# Side chains at the interface of a DUF2750 minibinder

The target is a DUF2750 domain-containing protein from Pseudomonadota.

Target sequence: MTSQSALSDNEEQNYELFLQQVQASGQVWGLHGKEGWALCESIEFEDTEVFPFWSQEDFAAAMCTEEWSIYEPKAISLEDFLTEWLPGIHEDDALVGPNWDTELTGLEIEPADLAKALAPDA

Starting binder: RFPRGVYTREVAAAILEELLRVLGGLSNAEAILRRFRERAESFSDEEIRRFGERTLNFLEEVRRASQ

This is the structural model for those sequences.
Amino acid sequence: MTSQSALSDNEEQNYELFLQQVQASGQVWGLHGKEGWALCESIEFEDTEVFPFWSQEDFAAAMCTEEWSIYEPKAISLEDFLTEWLPGIHEDDALVGPNWDTELTGLEIEPADLAKALAPDA
Amino acid sequence: RFPRGVYTREVAAAILEELLRVLGGLSNAEAILRRFRERAESFSDEEIRRFGERTLNFLEEVRRASQ
Repeated sequence: MTSQSALSDNEEQNYELFLQQVQASGQVWGLHGKEGWALCESIEFEDTEVFPFWSQEDFAAAMCTEEWSIYEPKAISLEDFLTEWLPGIHEDDALVGPNWDTELTGLEIEPADLAKALAPDA
Repeated sequence: RFPRGVYTREVAAAILEELLRVLGGLSNAEAILRRFRERAESFSDEEIRRFGERTLNFLEEVRRASQ
């Protein structure tokens, strides 16, 4: 397997790339700063937060401009992602944004659906 | 099945173990469980209840999503 050099403008392709690369690498990248982790409001649902994550460090790093220049990429093991992050995001009634591009365009995925998609027997 | 409302350290660990099994039997599941048991020694009863309930709710949702 080889890493991709850039995200595309196709949300579904970016999501499929997220699944492939996270399964291969065993890690996920979030954006972390002094005041916590980056998140956004959902465009599909009222009063719903979306936590974005990336499958490569450089995808995450590309987001760290302008308003998000206070963040930096931080790795999360796939084990912690599945056993701590996704259960917590589910508890918050929040969603996951996998491999959003620099315009914050991407899918919004339910935590349980993402966990199943990342599992080896999925 | 896991009873709701009664969360001991042993029950919480069993719920975590089942989640790890449903998510494909991670090869380091024993290490994950050992780390949880060590951390849990310092948890209050309320922290154990919150962890157990959160993990059980997610486990049930993951099982539902696989249908």

All structures and binding outcomes here are computed, not measured.

## Helix 1 and helix 3

The first candidate is L19T/L20R/G24Y/R50N. In the starting binder, our baseline, L20 rests on target T83, L19 grazes target L82 and T83, G24 skims target P120 and D121, and R50 pairs with target E91. If these mutations are made, binding is likely to be far poorer. No reliable complex emerges, perhaps because nonpolar packing and a salt bridge are removed together.

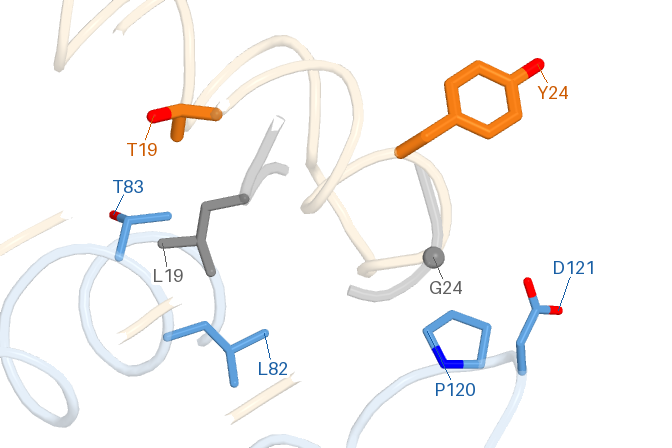
G24Y and L19T near target L82, T83, P120 and D121, with old side chains gray, new ones orange and target residues blue. These views use one predicted model apiece and draw its polar contacts as dashes; only those that persist from model to model count as bonds in the text.

G24R/R50E/F58T/E61R revisits G24 and R50 and adds two helix 3 positions. F58 nestles among target L86, P87, H90, P111, A112 and A115, while E61 lies against target H90 and A112. From what the model says, this set likely diminishes binding greatly, leaving placement uncertain. Threonine probably underfills the largely nonpolar pocket, and E50 could repel target E91.

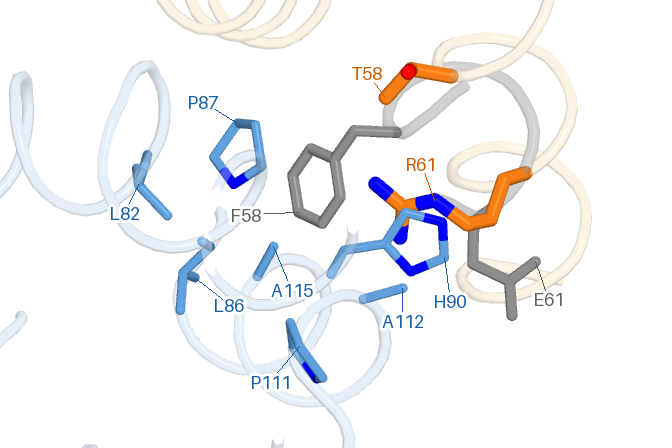
F58T and E61R with target L86, P87, H90, P111, A112 and A115.

E61N alone changes the glutamate beside target H90 and A112. It is likely a setback for binding. Asparagine touches the same residues, so the contacts do not explain the decline, though glutamate's length or charge may matter.

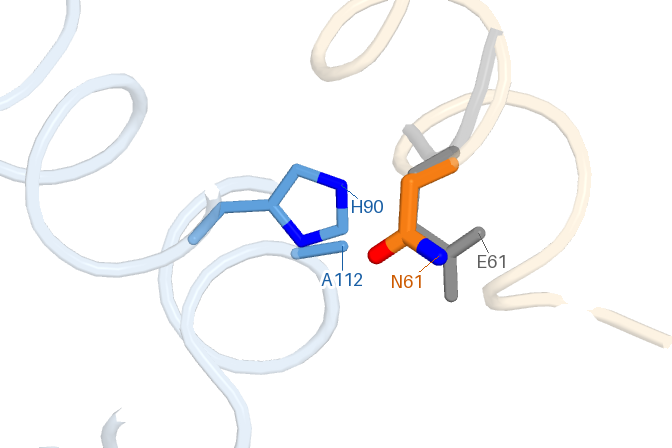
E61N beside target H90 and A112.

## Helix 2 and the helix 3 pocket

In L20A/N28R/T55V/A65V, the outgoing L20 packs against target T83, and N28 hydrogen-bonds to target E79. T55 has no stable partner, and A65 brushes target A112, D113 and K116. Predicted engagement of the target intensifies, and this candidate becomes the baseline.

A20 gives up its contact, but R28 lies along target E79, V55 grazes target T83 and V65 settles on target A112. Binder I32 also reaches target T83, and R35 now pairs with target D80. Added positive charge near acidic residues and fuller nonpolar packing are plausible reasons, though no single mutation can be credited.

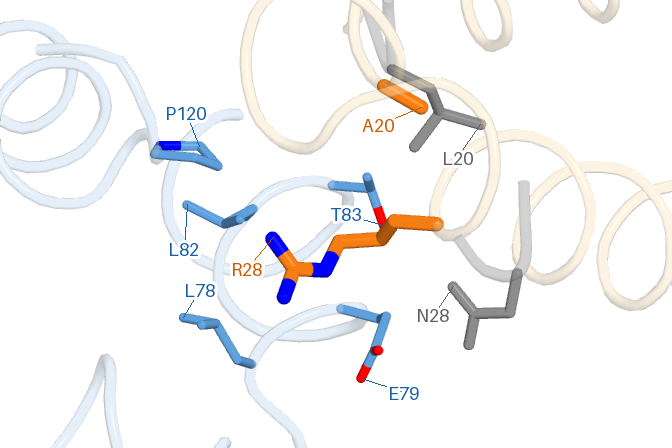
N28R and L20A with target L78, E79, L82, T83 and P120.

F58L/V65G changes the ring in the pocket and the valine on target A112. A quick computational pass suggests it hurts binding severely, and no dependable pose is found. Both side chains shrink, and glycine may also loosen the helix.

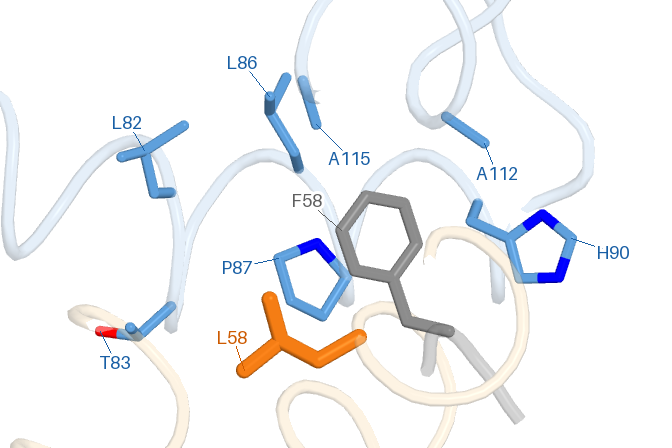
F58L with target L86, P87, H90, A112 and A115.

R35H/V62R replaces the arginine paired with target D80 and another valine resting on target A112. If both are changed, binding is likely to be much poorer. The model cannot place this binder with confidence. Histidine is short and mostly neutral, a weak substitute in a salt bridge, while arginine may crowd the valine's site.

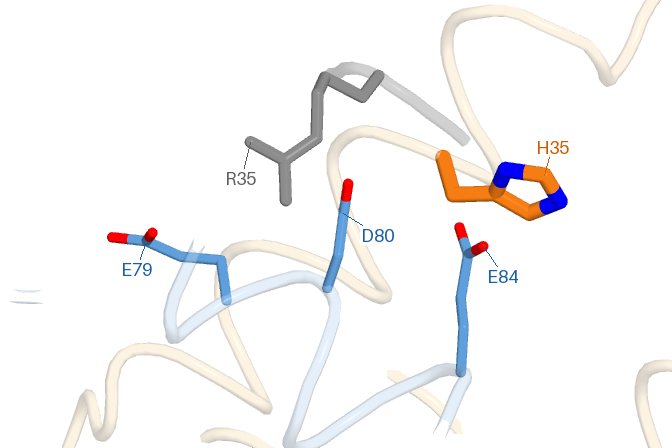
R35H near target E79, D80 and E84.

Next comes G24M/R54V/F58V/V62W. G24 skims target P120, R54 lies on target P87 and pairs with target E91, F58 occupies the pocket, and V62 meets target A112. The model says this combination likely weakens binding sharply, with no convincing arrangement of the chains. The new residues are all hydrophobic, but that presumably cannot replace a charge pair or a matching shape.

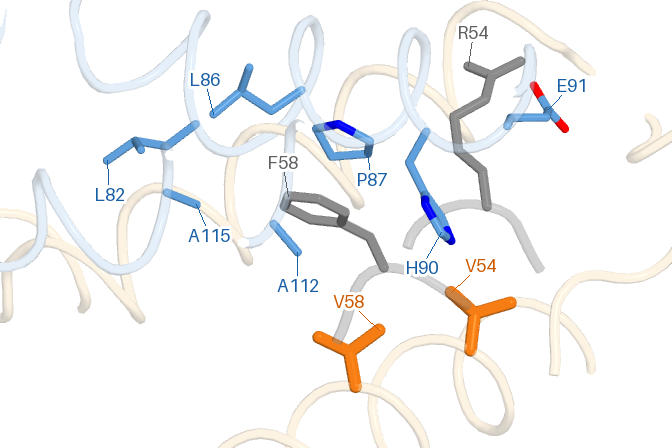
F58V and R54V with target L86, P87, H90, E91, A112 and A115.

In L23R/R35W/R39K/N57M, the original L23 packs against target L82 and A115, R35 and R39 pair with target D80 and E84 respectively, and N57 brushes target H90. This candidate is likely a major setback, and its pose is unresolved. It may suffer from placing a charge against nonpolar residues while losing the salt bridge at position 35.

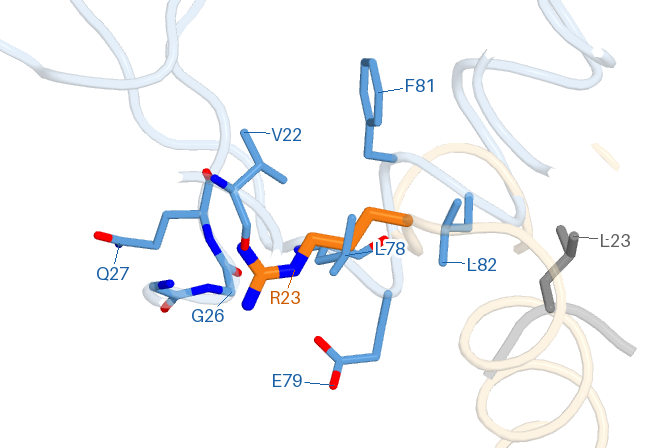
L23R near target L78, E79, F81 and L82.

R28T/R39I/R54I/F58Y alters the arginines touching target E79, E84 and E91, along with the pocket ring. Predicted engagement wanes steeply, without a trustworthy complex. Stripping positive charge opposite an acidic surface is a likely cause, so tyrosine's own effect remains unknown.

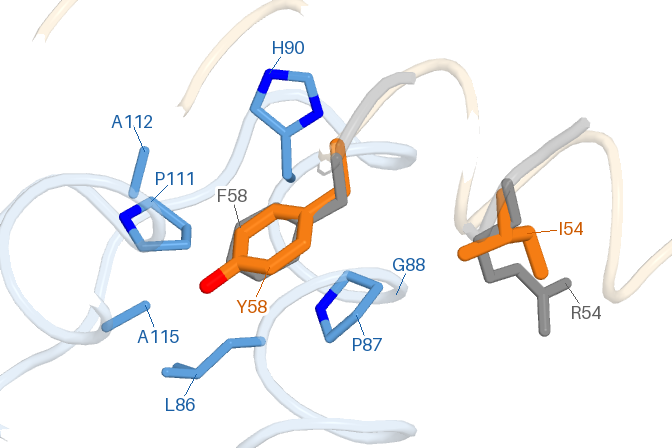
F58Y and R54I with target L86, P87, G88, H90, P111, A112 and A115.

## Positions outside the contact surface

P3N/L26E changes a loop proline and a helix 2 leucine, neither in sustained contact with the target. On a quick computational pass, it seems to help binding, and both mutations enter the baseline. The new residues also lack stable target partners, so contacts offer no explanation.

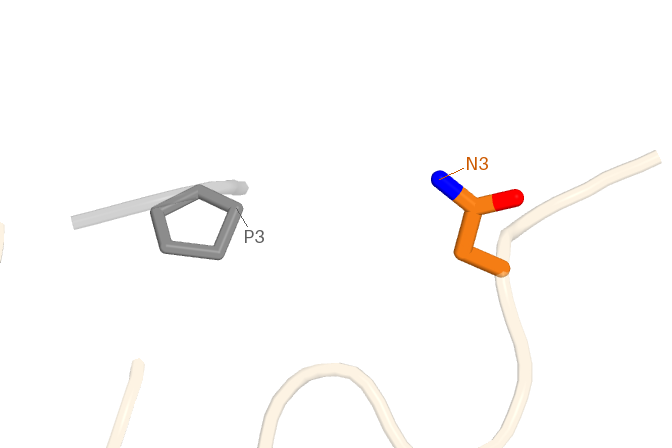
P3N, with no target residue close enough to draw.

R34E reverses a helix 2 charge that has no regular target partner. If it is made, binding is likely to be comparable, and the baseline keeps R34. Binder R39 gains a salt bridge to target D80, but E34 itself stays out of contact, which probably explains the tolerance.

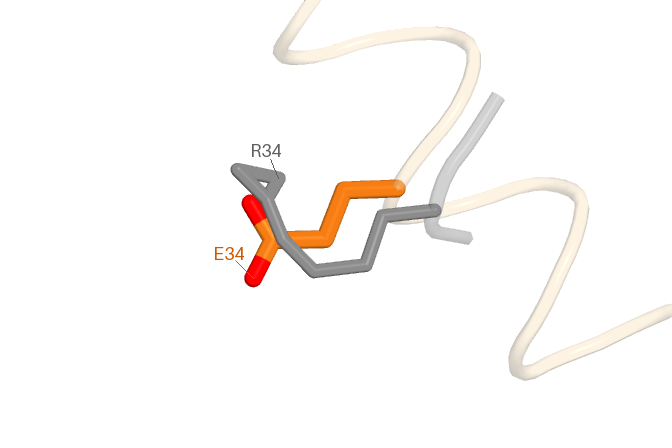
R34E, with no target residue within drawing range.

## Helix 3 and the edges of the interface

V65A/S66R changes the valine on target A112 and a serine that grazes target K116. According to the model, it likely diminishes binding. A65 makes a backbone hydrogen bond to target K116, and binder R66 and V62 both pack against that lysine. These additions may not repay the lost valine packing, or the neighboring positive charges may repel.

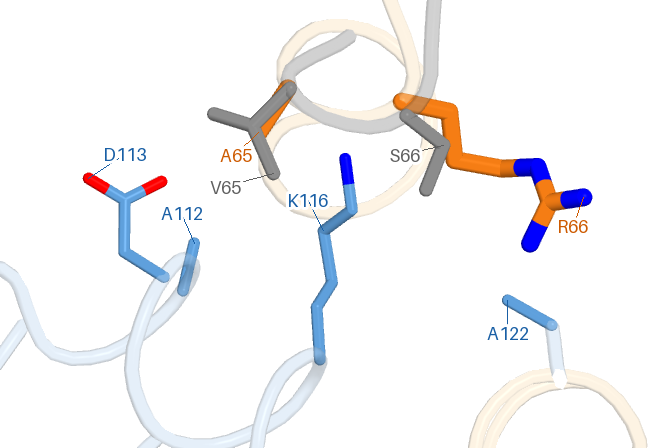
V65A and S66R with target A112, D113, K116 and A122.

V62A trims the other valine on target A112. This is likely a large setback for binding. Alanine only skims target A112 and K116. Although binder R35 gains packing on target D80, R28 loses its packing and salt bridge with target E79, and R54 no longer packs on target E91. Such distant changes suggest that V62 helps seat the whole binder.

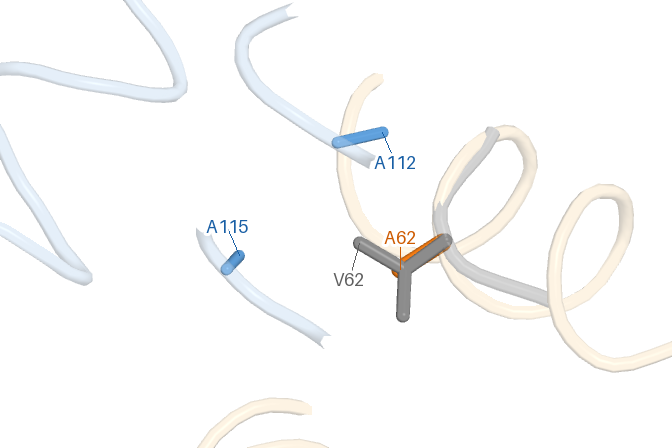
V62A beside target A112 and A115.

F58V on its own replaces the ring lying between target L86, H90, A115 and their neighbors. Predicted engagement falls drastically, and no credible pose remains. Here the mutation is isolated: a small branched side chain apparently cannot fill the space that phenylalanine does.

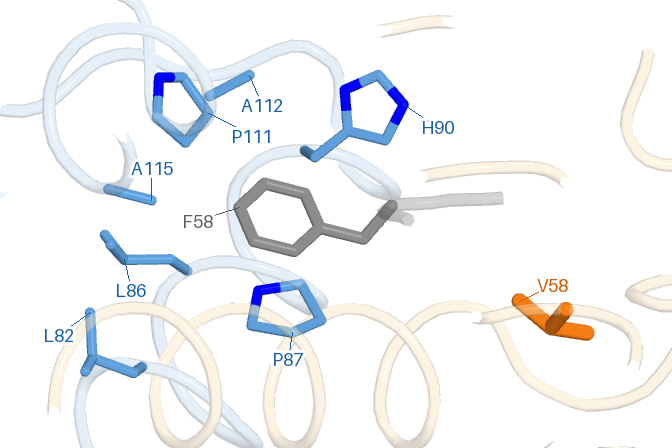
F58V with target L86, P87, H90, P111, A112 and A115.

R28K/S66R changes the arginine that packs and pairs with target E79, plus the serine near target K116. A quick look at the prediction suggests it is binding-neutral, so the baseline stands. K28 keeps the salt bridge, while R66 has no lasting contact. Binder R35 gains a pairing with target E84, and V65 reaches target K116. Preserved charge at position 28 may account for the tie. It also points tentatively to V65A as the liability in V65A/S66R.

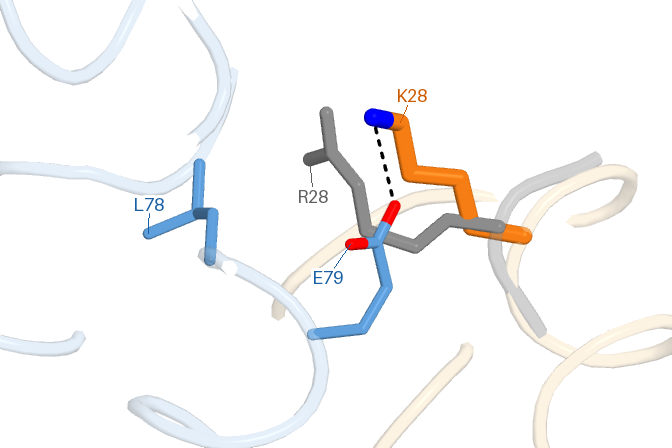
R28K beside target L78 and E79.

G25M gives a side chain to a loop position with no persistent target contact. If it is made, binding is likely to be better, and it joins the baseline. Methionine packs against target L82, L118 and P120, probably because its flexible, nonpolar chain suits that hydrophobic patch. Binder L23 leaves target L82, while R28 gains target L78, A31 gains target E79 and V55 gains target P87.

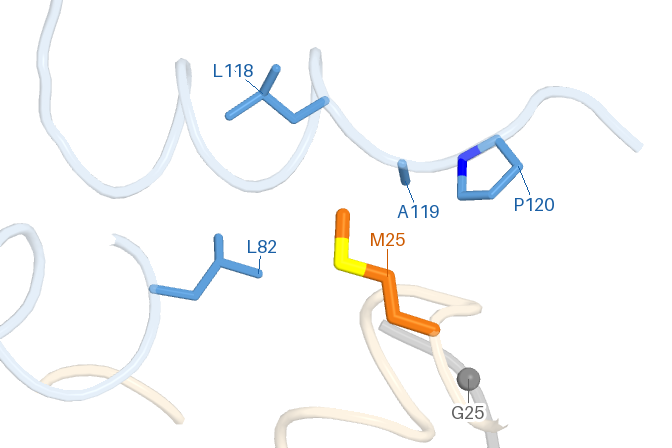
G25M with target L82, L118, A119 and P120.

## What the target asks of a binder

The best design combines P3N/L20A/G25M/L26E/N28R/T55V/A65V. It has a confidently modelled interface and is predicted to bind far better than the start.

Final binder: RFNRGVYTREVAAAILEELARVLGMESRAEAILRRFRERAESFSDEEIRRFGERVLNFLEEVRRVSQ

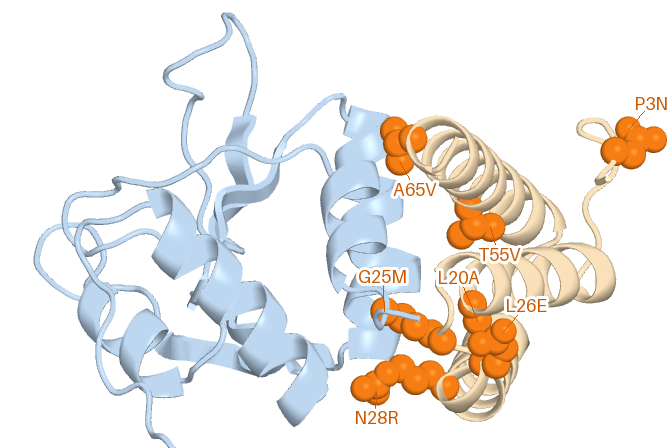
The final complex, with the target pale blue, the binder pale orange and side chains that differ from the start shown as orange spheres.

The predictions favor a nonpolar center: binder F58 in the pocket around target L86, P87 and H90, V62 on target A112, and M25 on target L82, L118 and P120. Single mutations support each choice, as well as glutamate over asparagine at position 61. V65 on target A112 has less direct support.

Around this center, the modelled interface uses long, positive side chains. Binder R28, R35, R39 and R54 meet target E79, D80, E84 and E91 respectively, and lysine appears acceptable at 28. The evidence for these charges comes from combined mutations.

The predictions argue against shrinking F58 or V62 and, less directly, against removing those positive charges or placing arginine at nonpolar positions 23 and 62.